Q: The target is the J domain of human mitochondrial DnaJ homolog subfamily A member 3.

Its sequence is: DYYQILGVPRNASQKEIKKAYYQLAKKYHPDTNKDDPKAKEKFSQLAEAYEVLSDEVKRKQYDAYG

The starting minibinder, 86 residues long, is: SARETKRRMLAKVEELRGYSKKEQLEFMKKVAPLVLRHAADLGDEEIISAYKKGDDDKFFSQIIIMLIIVANKPDIASEVLDRIGQ

Here is the predicted structure of the unmutated complex.
Amino acid sequence: DYYQILGVPRNASQKEIKKAYYQLAKKYHPDTNKDDPKAKEKFSQLAEAYEVLSDEVKRKQYDAYG
Amino acid sequence: SARETKRRMLAKVEELRGYSKKEQLEFMKKVAPLVLRHAADLGDEEIISAYKKGDDDKFFSQIIIMLIIVANKPDIASEVLDRIGQ
């Protein structure tokens, strides 16, 4: 669930989604979390969620058929 | 292209990593207003705190992280990419 990955409610605004993505991407960035072997995997999951939820057309499709 | 824009910003990041302390301070002075405005919008309290405390090493490293994130998703702060990624 992309909303769970970003830690935002299903009714989150685009501003909230952007903010959540940025903060999590910063948290799991390799330069700030070198001892977490899953940081790259987490970073990839965050990027996928943001790709869908930041685009209103893709988001509406995801909400409908997810 | 988006791939080329990302490549240019990441190349700029590597250039910045090689900056002397004096070059880092000069760069930070130049970009601080832009960076702090976007940090406030994004809720990046780490970068704001580093700036307020005068922790130049932390402020510089936090700018680098912002640039990498913006390179990957330019819509987050396209102005930062535009002004710094040149």

What does the site look like?

A: All structures and binding effects here are computed predictions, not experimental results. The target offers helical residues, including K18, Y21, Y22, Q23, A25, K26 and Y50, and a loop bearing H29 and D31.

On the binder, I65, M66, I68 and I69 of helix 4 lie across the target's Y22, A25, K26 and H29. The binder's D44, E46 and Q62 make polar contacts with target K26, the backbone at binder L42 and G43 hydrogen-bonds to target Q23, and binder K73, D75 and I76 meet target Y50. Each design is compared with the best so far, the parent sequence.

Q: What does M66F+D75P do to the binder?

A: Computed binding goes down sharply. F66 rests against target Y22 as methionine does, but proline in helix 5 gives up D75's hydrogen bond and packing with target Y50. The backbone bonds to target Q23 also disappear. Neither mutation is kept.

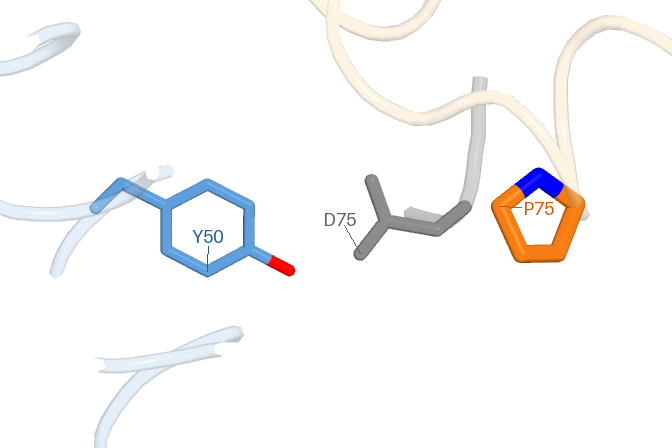
D75P is shown beside target Y50, with the old side chain gray, the new one orange and the target blue. Throughout, dashed lines are the polar contacts of just the one model drawn; the description keeps to bonds found in a majority of the models.

Q: How about Q62D+I68Y, both in helix 4?

A: It underperforms in silico by a wide margin. D62 turns a hydrogen bond with target K26 into a salt bridge, but Y68 only grazes the target's H29 and D31, whereas isoleucine sits against H29. The ring may fit poorly beside this loop. The parent sequence stays.

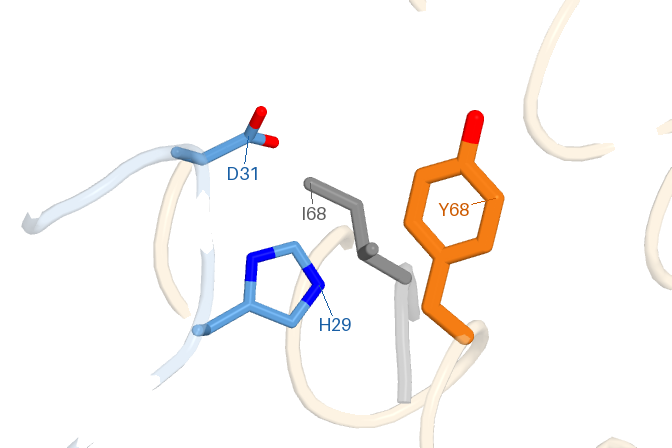
I68Y is shown with target H29 and D31.

Q: And I69P+D75Y?

A: The predicted effect is strongly negative, and the pair is dropped. No reliable bound arrangement emerges, so the new contacts are unknown. In the parent sequence, I69 covers the target's Y22, A25 and K26, and D75 bonds to target Y50. Proline lacks a backbone amide hydrogen and could distort helix 4.

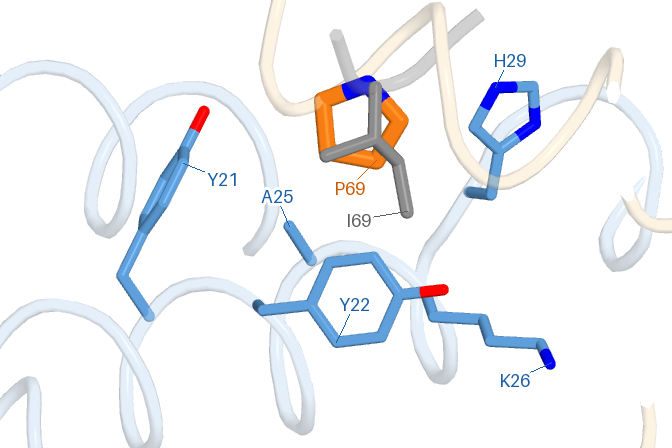
I69P is shown with target Y21, Y22, A25, K26 and H29.

Q: What happens with D41W+D44Q+D75W?

A: Predicted binding is greatly reduced, leaving the parent sequence in place. The binder's placement is uncertain. D41 in helix 2 hardly reaches target K19, but D44 forms a salt bridge with target K26 and D75 bonds to target Y50. Removing these acids may be costly against a lysine-rich site.

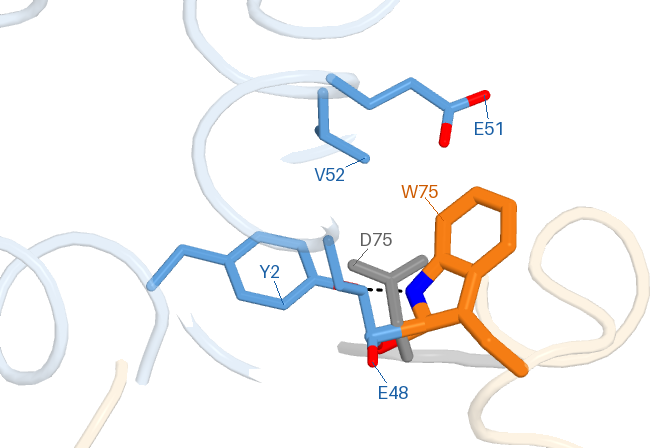
D75W is shown with target Y2, E48, E51 and V52, with the old binder laid onto the new pose.

Q: What about D41E+K73M?

A: Computed binding goes up, and this becomes the parent sequence. E41 remains at the fringe, near target K19. In the loop after helix 4, K73 lies against the target's Y21, A47 and Y50 and pairs with its E51. M73 forgoes that salt bridge and nestles among the target's K18, Y21 and Y50. Binder I69 extends to target Y21 and H29, while binder D75 leaves target Y50. A flexible, nonpolar side chain plausibly suits the tyrosine rings, though the two mutations are not tested separately.

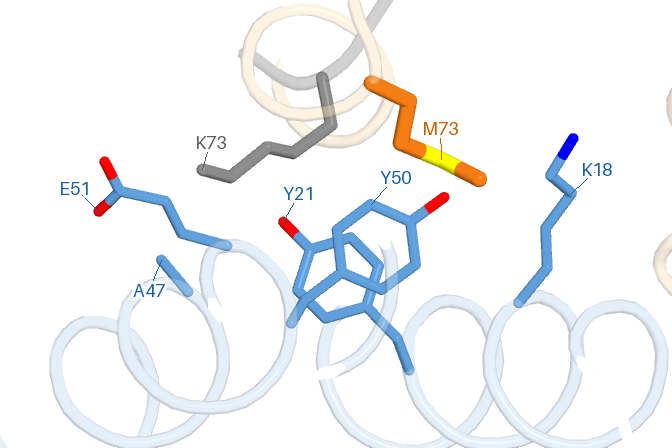
K73M is shown with target K18, Y21, A47, Y50 and E51.

Q: How does I65T+I69E fare?

A: It is predicted to diminish binding greatly and is set aside. T65 keeps target K26 but loses target H29. E69 retains most of isoleucine's neighbors, yet loses the packing and backbone hydrogen bond with target Y21. Putting polar groups, especially a charge, on this face of helix 4 probably carries a cost for shedding water.

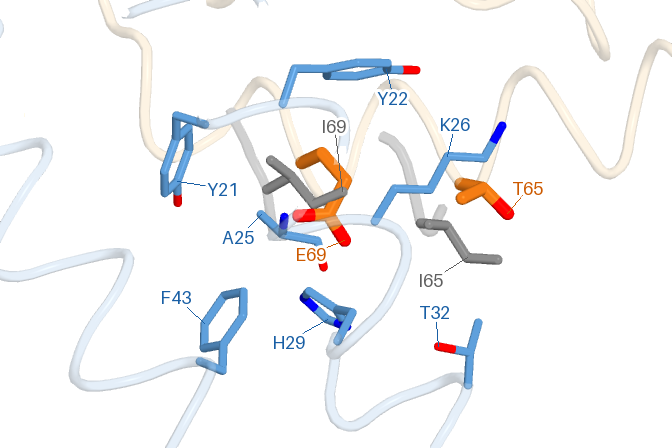
I65T+I69E is shown with target Y21, Y22, A25, K26, H29, T32 and F43.

Q: And D44Q+Q62Y+N72V?

A: Predicted binding is reduced, so the parent sequence stands. In the binder's loop, Q44 hydrogen-bonds to target K26 but lacks aspartate's salt bridge there and its bond to target Y22. Y62 loses hold of target K26. V72 in helix 4 trades a hydrogen bond to target Y21 for packing against the target's Y21, Y50 and E51. The polar losses together may outweigh that gain.

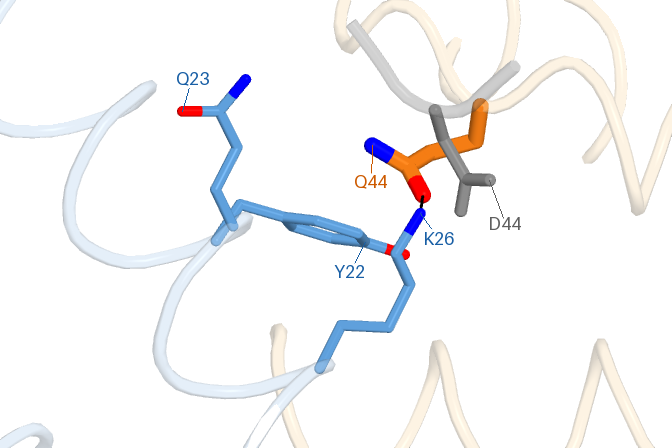
D44Q is shown with target Y22, Q23 and K26.

Q: What does D44Q+E46D+M66V give?

A: Predicted binding is essentially unchanged, and the design is not adopted. Q44 again hydrogen-bonds to target K26, D46 in helix 3 preserves glutamate's salt bridge to it, and the shorter V66 mostly withdraws from target Y22. Binder Q62's hydrogen bond and the backbone bonds to target Q23 are lost too, so neither those bonds nor D44's charge seems indispensable here.

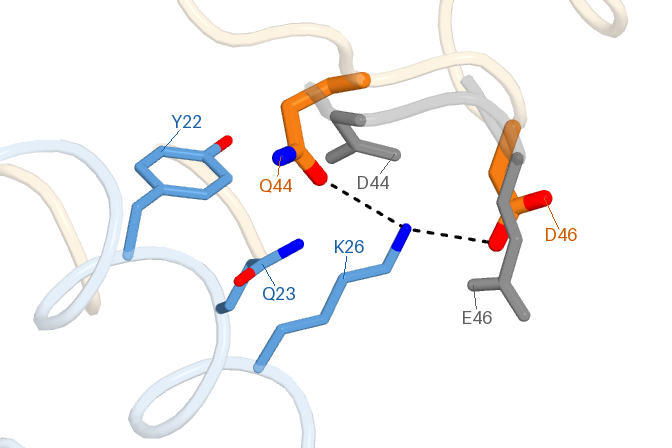
D44Q+E46D is shown with target Y22, Q23 and K26.

Q: How about D44Y+N72Y+M73S?

A: Computed binding goes far down, and nothing carries forward. Y44 touches target K26 without aspartate's polar bonds. Y72 leaves target Y21 for the target's F43, A47 and E51. S73 only brushes the target's Y22 and Y50, and is probably too small and polar to replace methionine.

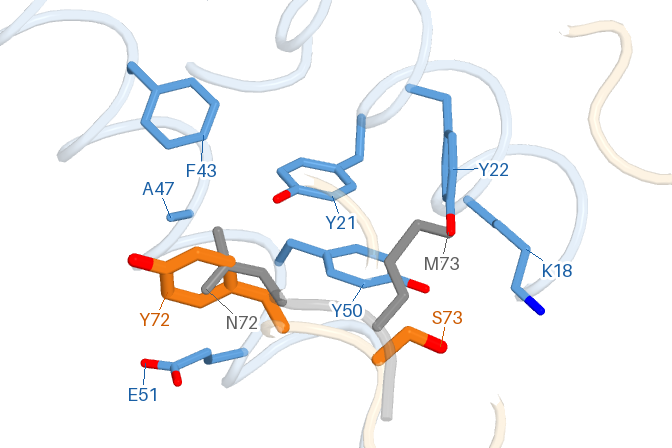
N72Y+M73S is shown with target K18, Y21, Y22, F43, A47, Y50 and E51.

Q: What of D44L+Q62W?

A: It heavily underperforms the parent sequence in silico and is discarded. L44 still lies against the target's Y22 and K26, and W62 against that same lysine, but their predecessors' hydrogen bonds and salt bridge are gone. This suggests that the lysine's charged tip needs polar partners.

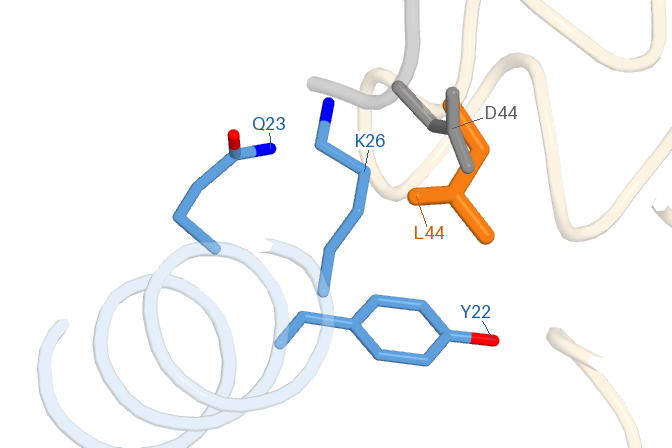
D44L is shown with target Y22, Q23 and K26.

Q: And L42E+N72K+I76S?

A: The predicted effect is negative and large, so the parent sequence holds. E42 in helix 2 replaces leucine's packing against target K18 with a salt bridge, and S76 hydrogen-bonds to that lysine, which isoleucine scarcely reaches. K72 lies along the target's Y21 and Y50 without asparagine's hydrogen bond. Farther off, binder R17 loses target D31 and binder I68 loses target H29. The new polar bonds apparently fail to compensate.

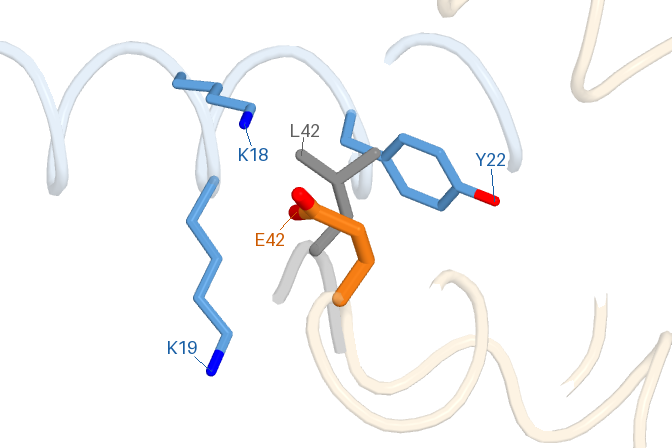
L42E is shown with target K18, K19 and Y22.

Q: What happens with L42E+G43H+I69F?

A: Predicted binding is sharply reduced, and the design is dropped. With no trustworthy pose, only the old contacts offer clues. L42 rests against the target's K18 and Y22, G43's backbone bonds to target Q23, and I69 fits between the target's tyrosines and H29. Added charge or bulk could disturb any of these.

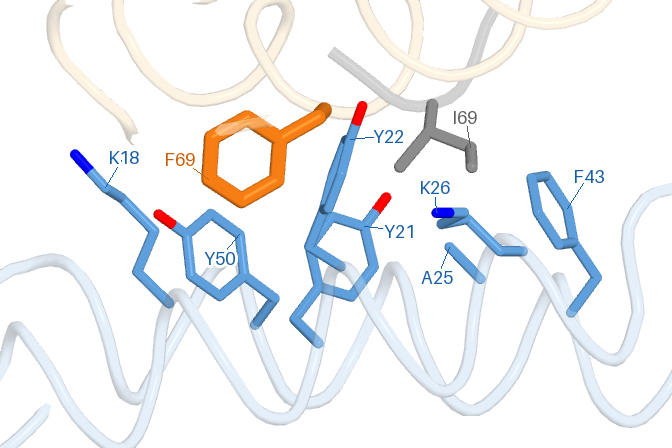
I69F is shown with target K18, Y21, Y22, A25, K26, F43 and Y50.

Q: How does L42M+M73Y compare?

A: Computed binding goes down steeply, and neither mutation is retained. M42 keeps leucine's contacts and adds target K19. Y73 holds the target's Y21 and Y50 but loses its K18, while binder I69 and N72 lose their hydrogen bonds to target Y21. A rigid ring may crowd that tyrosine, though L42M could also contribute.

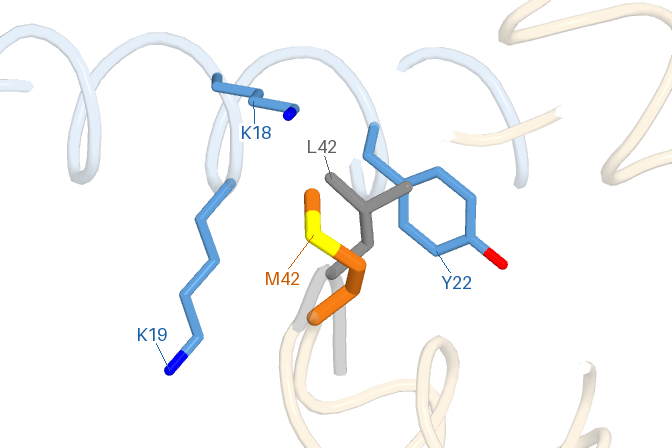
L42M is shown with target K18, K19 and Y22.

Q: And G43S+D75R?

A: This pair is predicted to diminish binding severely and is left behind. No dependable complex is modelled. In the parent sequence, G43 bonds to target Q23 and D75 now forms a salt bridge with target K18. Arginine could repel that lysine, and serine could strain a loop shape that glycine allows.

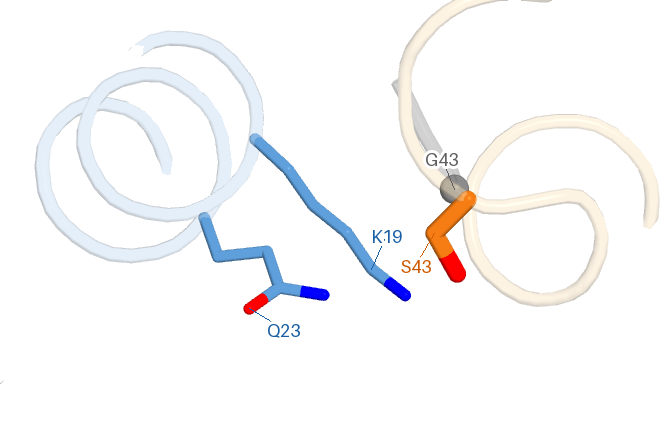
G43S is shown with target K19 and Q23.

Q: What about E46W+I68T+D75E?

A: It slightly outperforms the parent sequence in silico and takes its place. T68 keeps isoleucine's contact with target H29 and adds a hydrogen bond, chemistry that suits a histidine ring. W46 leans on target K26 in place of a salt bridge, and E75 loses the bridge to target K18. This design alone cannot show which mutation helps.

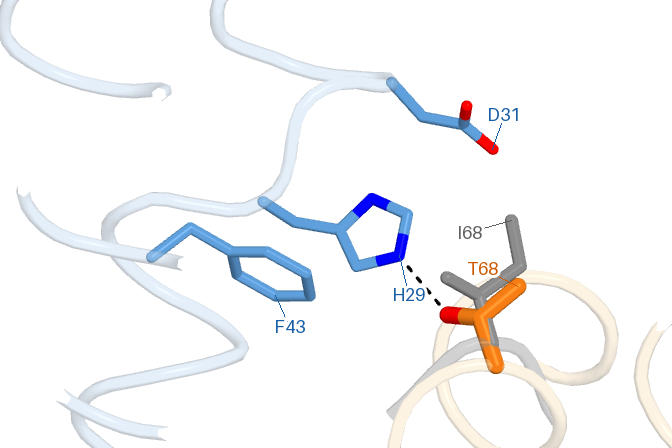
I68T is shown with target H29, D31 and F43.

Q: What does M66F+N72V do?

A: The predicted effect is about neutral, so the parent sequence remains. F66 meets target Y22 as methionine does. V72 keeps the packing against the target's Y21 and Y50 and reaches its E51, but loses asparagine's hydrogen bond. Binder K6 gains a salt bridge to target E51, while T68 loses its bond to target H29. Gains and losses may cancel.

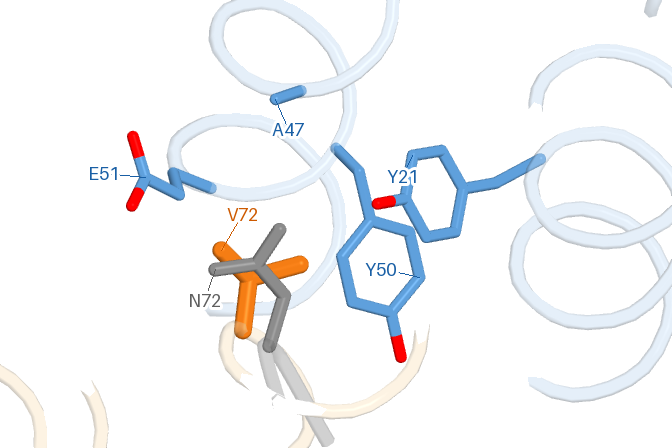
N72V is shown with target Y21, A47, Y50 and E51.

Q: And W46E+E75D?

A: It is predicted to boost binding slightly and becomes the parent sequence. E46 regains the salt bridge to target K26 that tryptophan cannot make, and D75 pairs with target K18, where glutamate has no stable contact. Only I68T now separates this design from the D41E+K73M one, so the modest predicted gain over that design belongs to threonine.

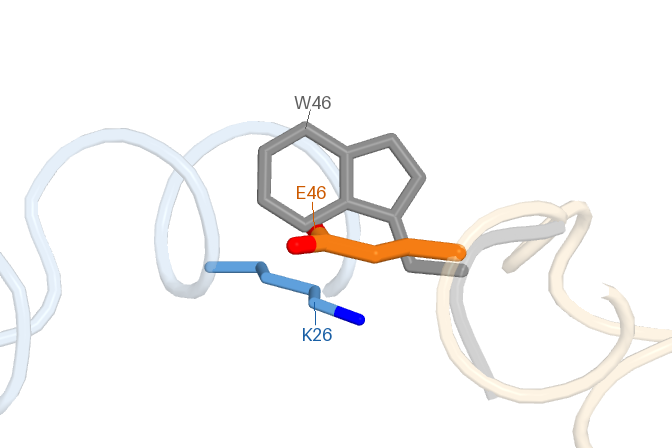
W46E is shown with target K26.

Q: Which design ranks highest overall?

A: The one carrying D41E+I68T+K73M, whose predicted binding is greatly improved over the start.

Its sequence is: SARETKRRMLAKVEELRGYSKKEQLEFMKKVAPLVLRHAAELGDEEIISAYKKGDDDKFFSQIIIMLTIVANMPDIASEVLDRIGQ

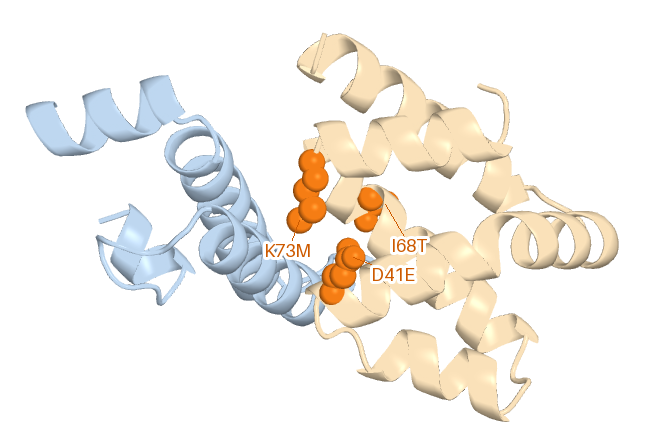
The whole final complex is shown with the target pale blue, the binder pale orange and the side chains that differ from the start as orange spheres.

Q: What does this target want from a binder?

A: The predictions favor a nonpolar center of moderate bulk, with binder L42, I65, I69 and M73 covering the target's Y21, Y22, A25, Y50 and neighboring lysine stems. Around it, they favor polar partners: D44, E46 and Q62 for target K26, D75 for target K18, and a small hydroxyl side chain, T68, for target H29. The top design also keeps binder R17 paired with target D31 and glycine at 43, while positions 66 and 72 appear to tolerate some substitution.

The predictions disfavor designs with proline, charge or a ring at 69, glutamate at 42, serine or tyrosine at 73, bulky hydrophobic residues at 44 and 62, or nonacidic replacements at 75. Those mutations all come in combinations, so each one's share of the blame is an inference.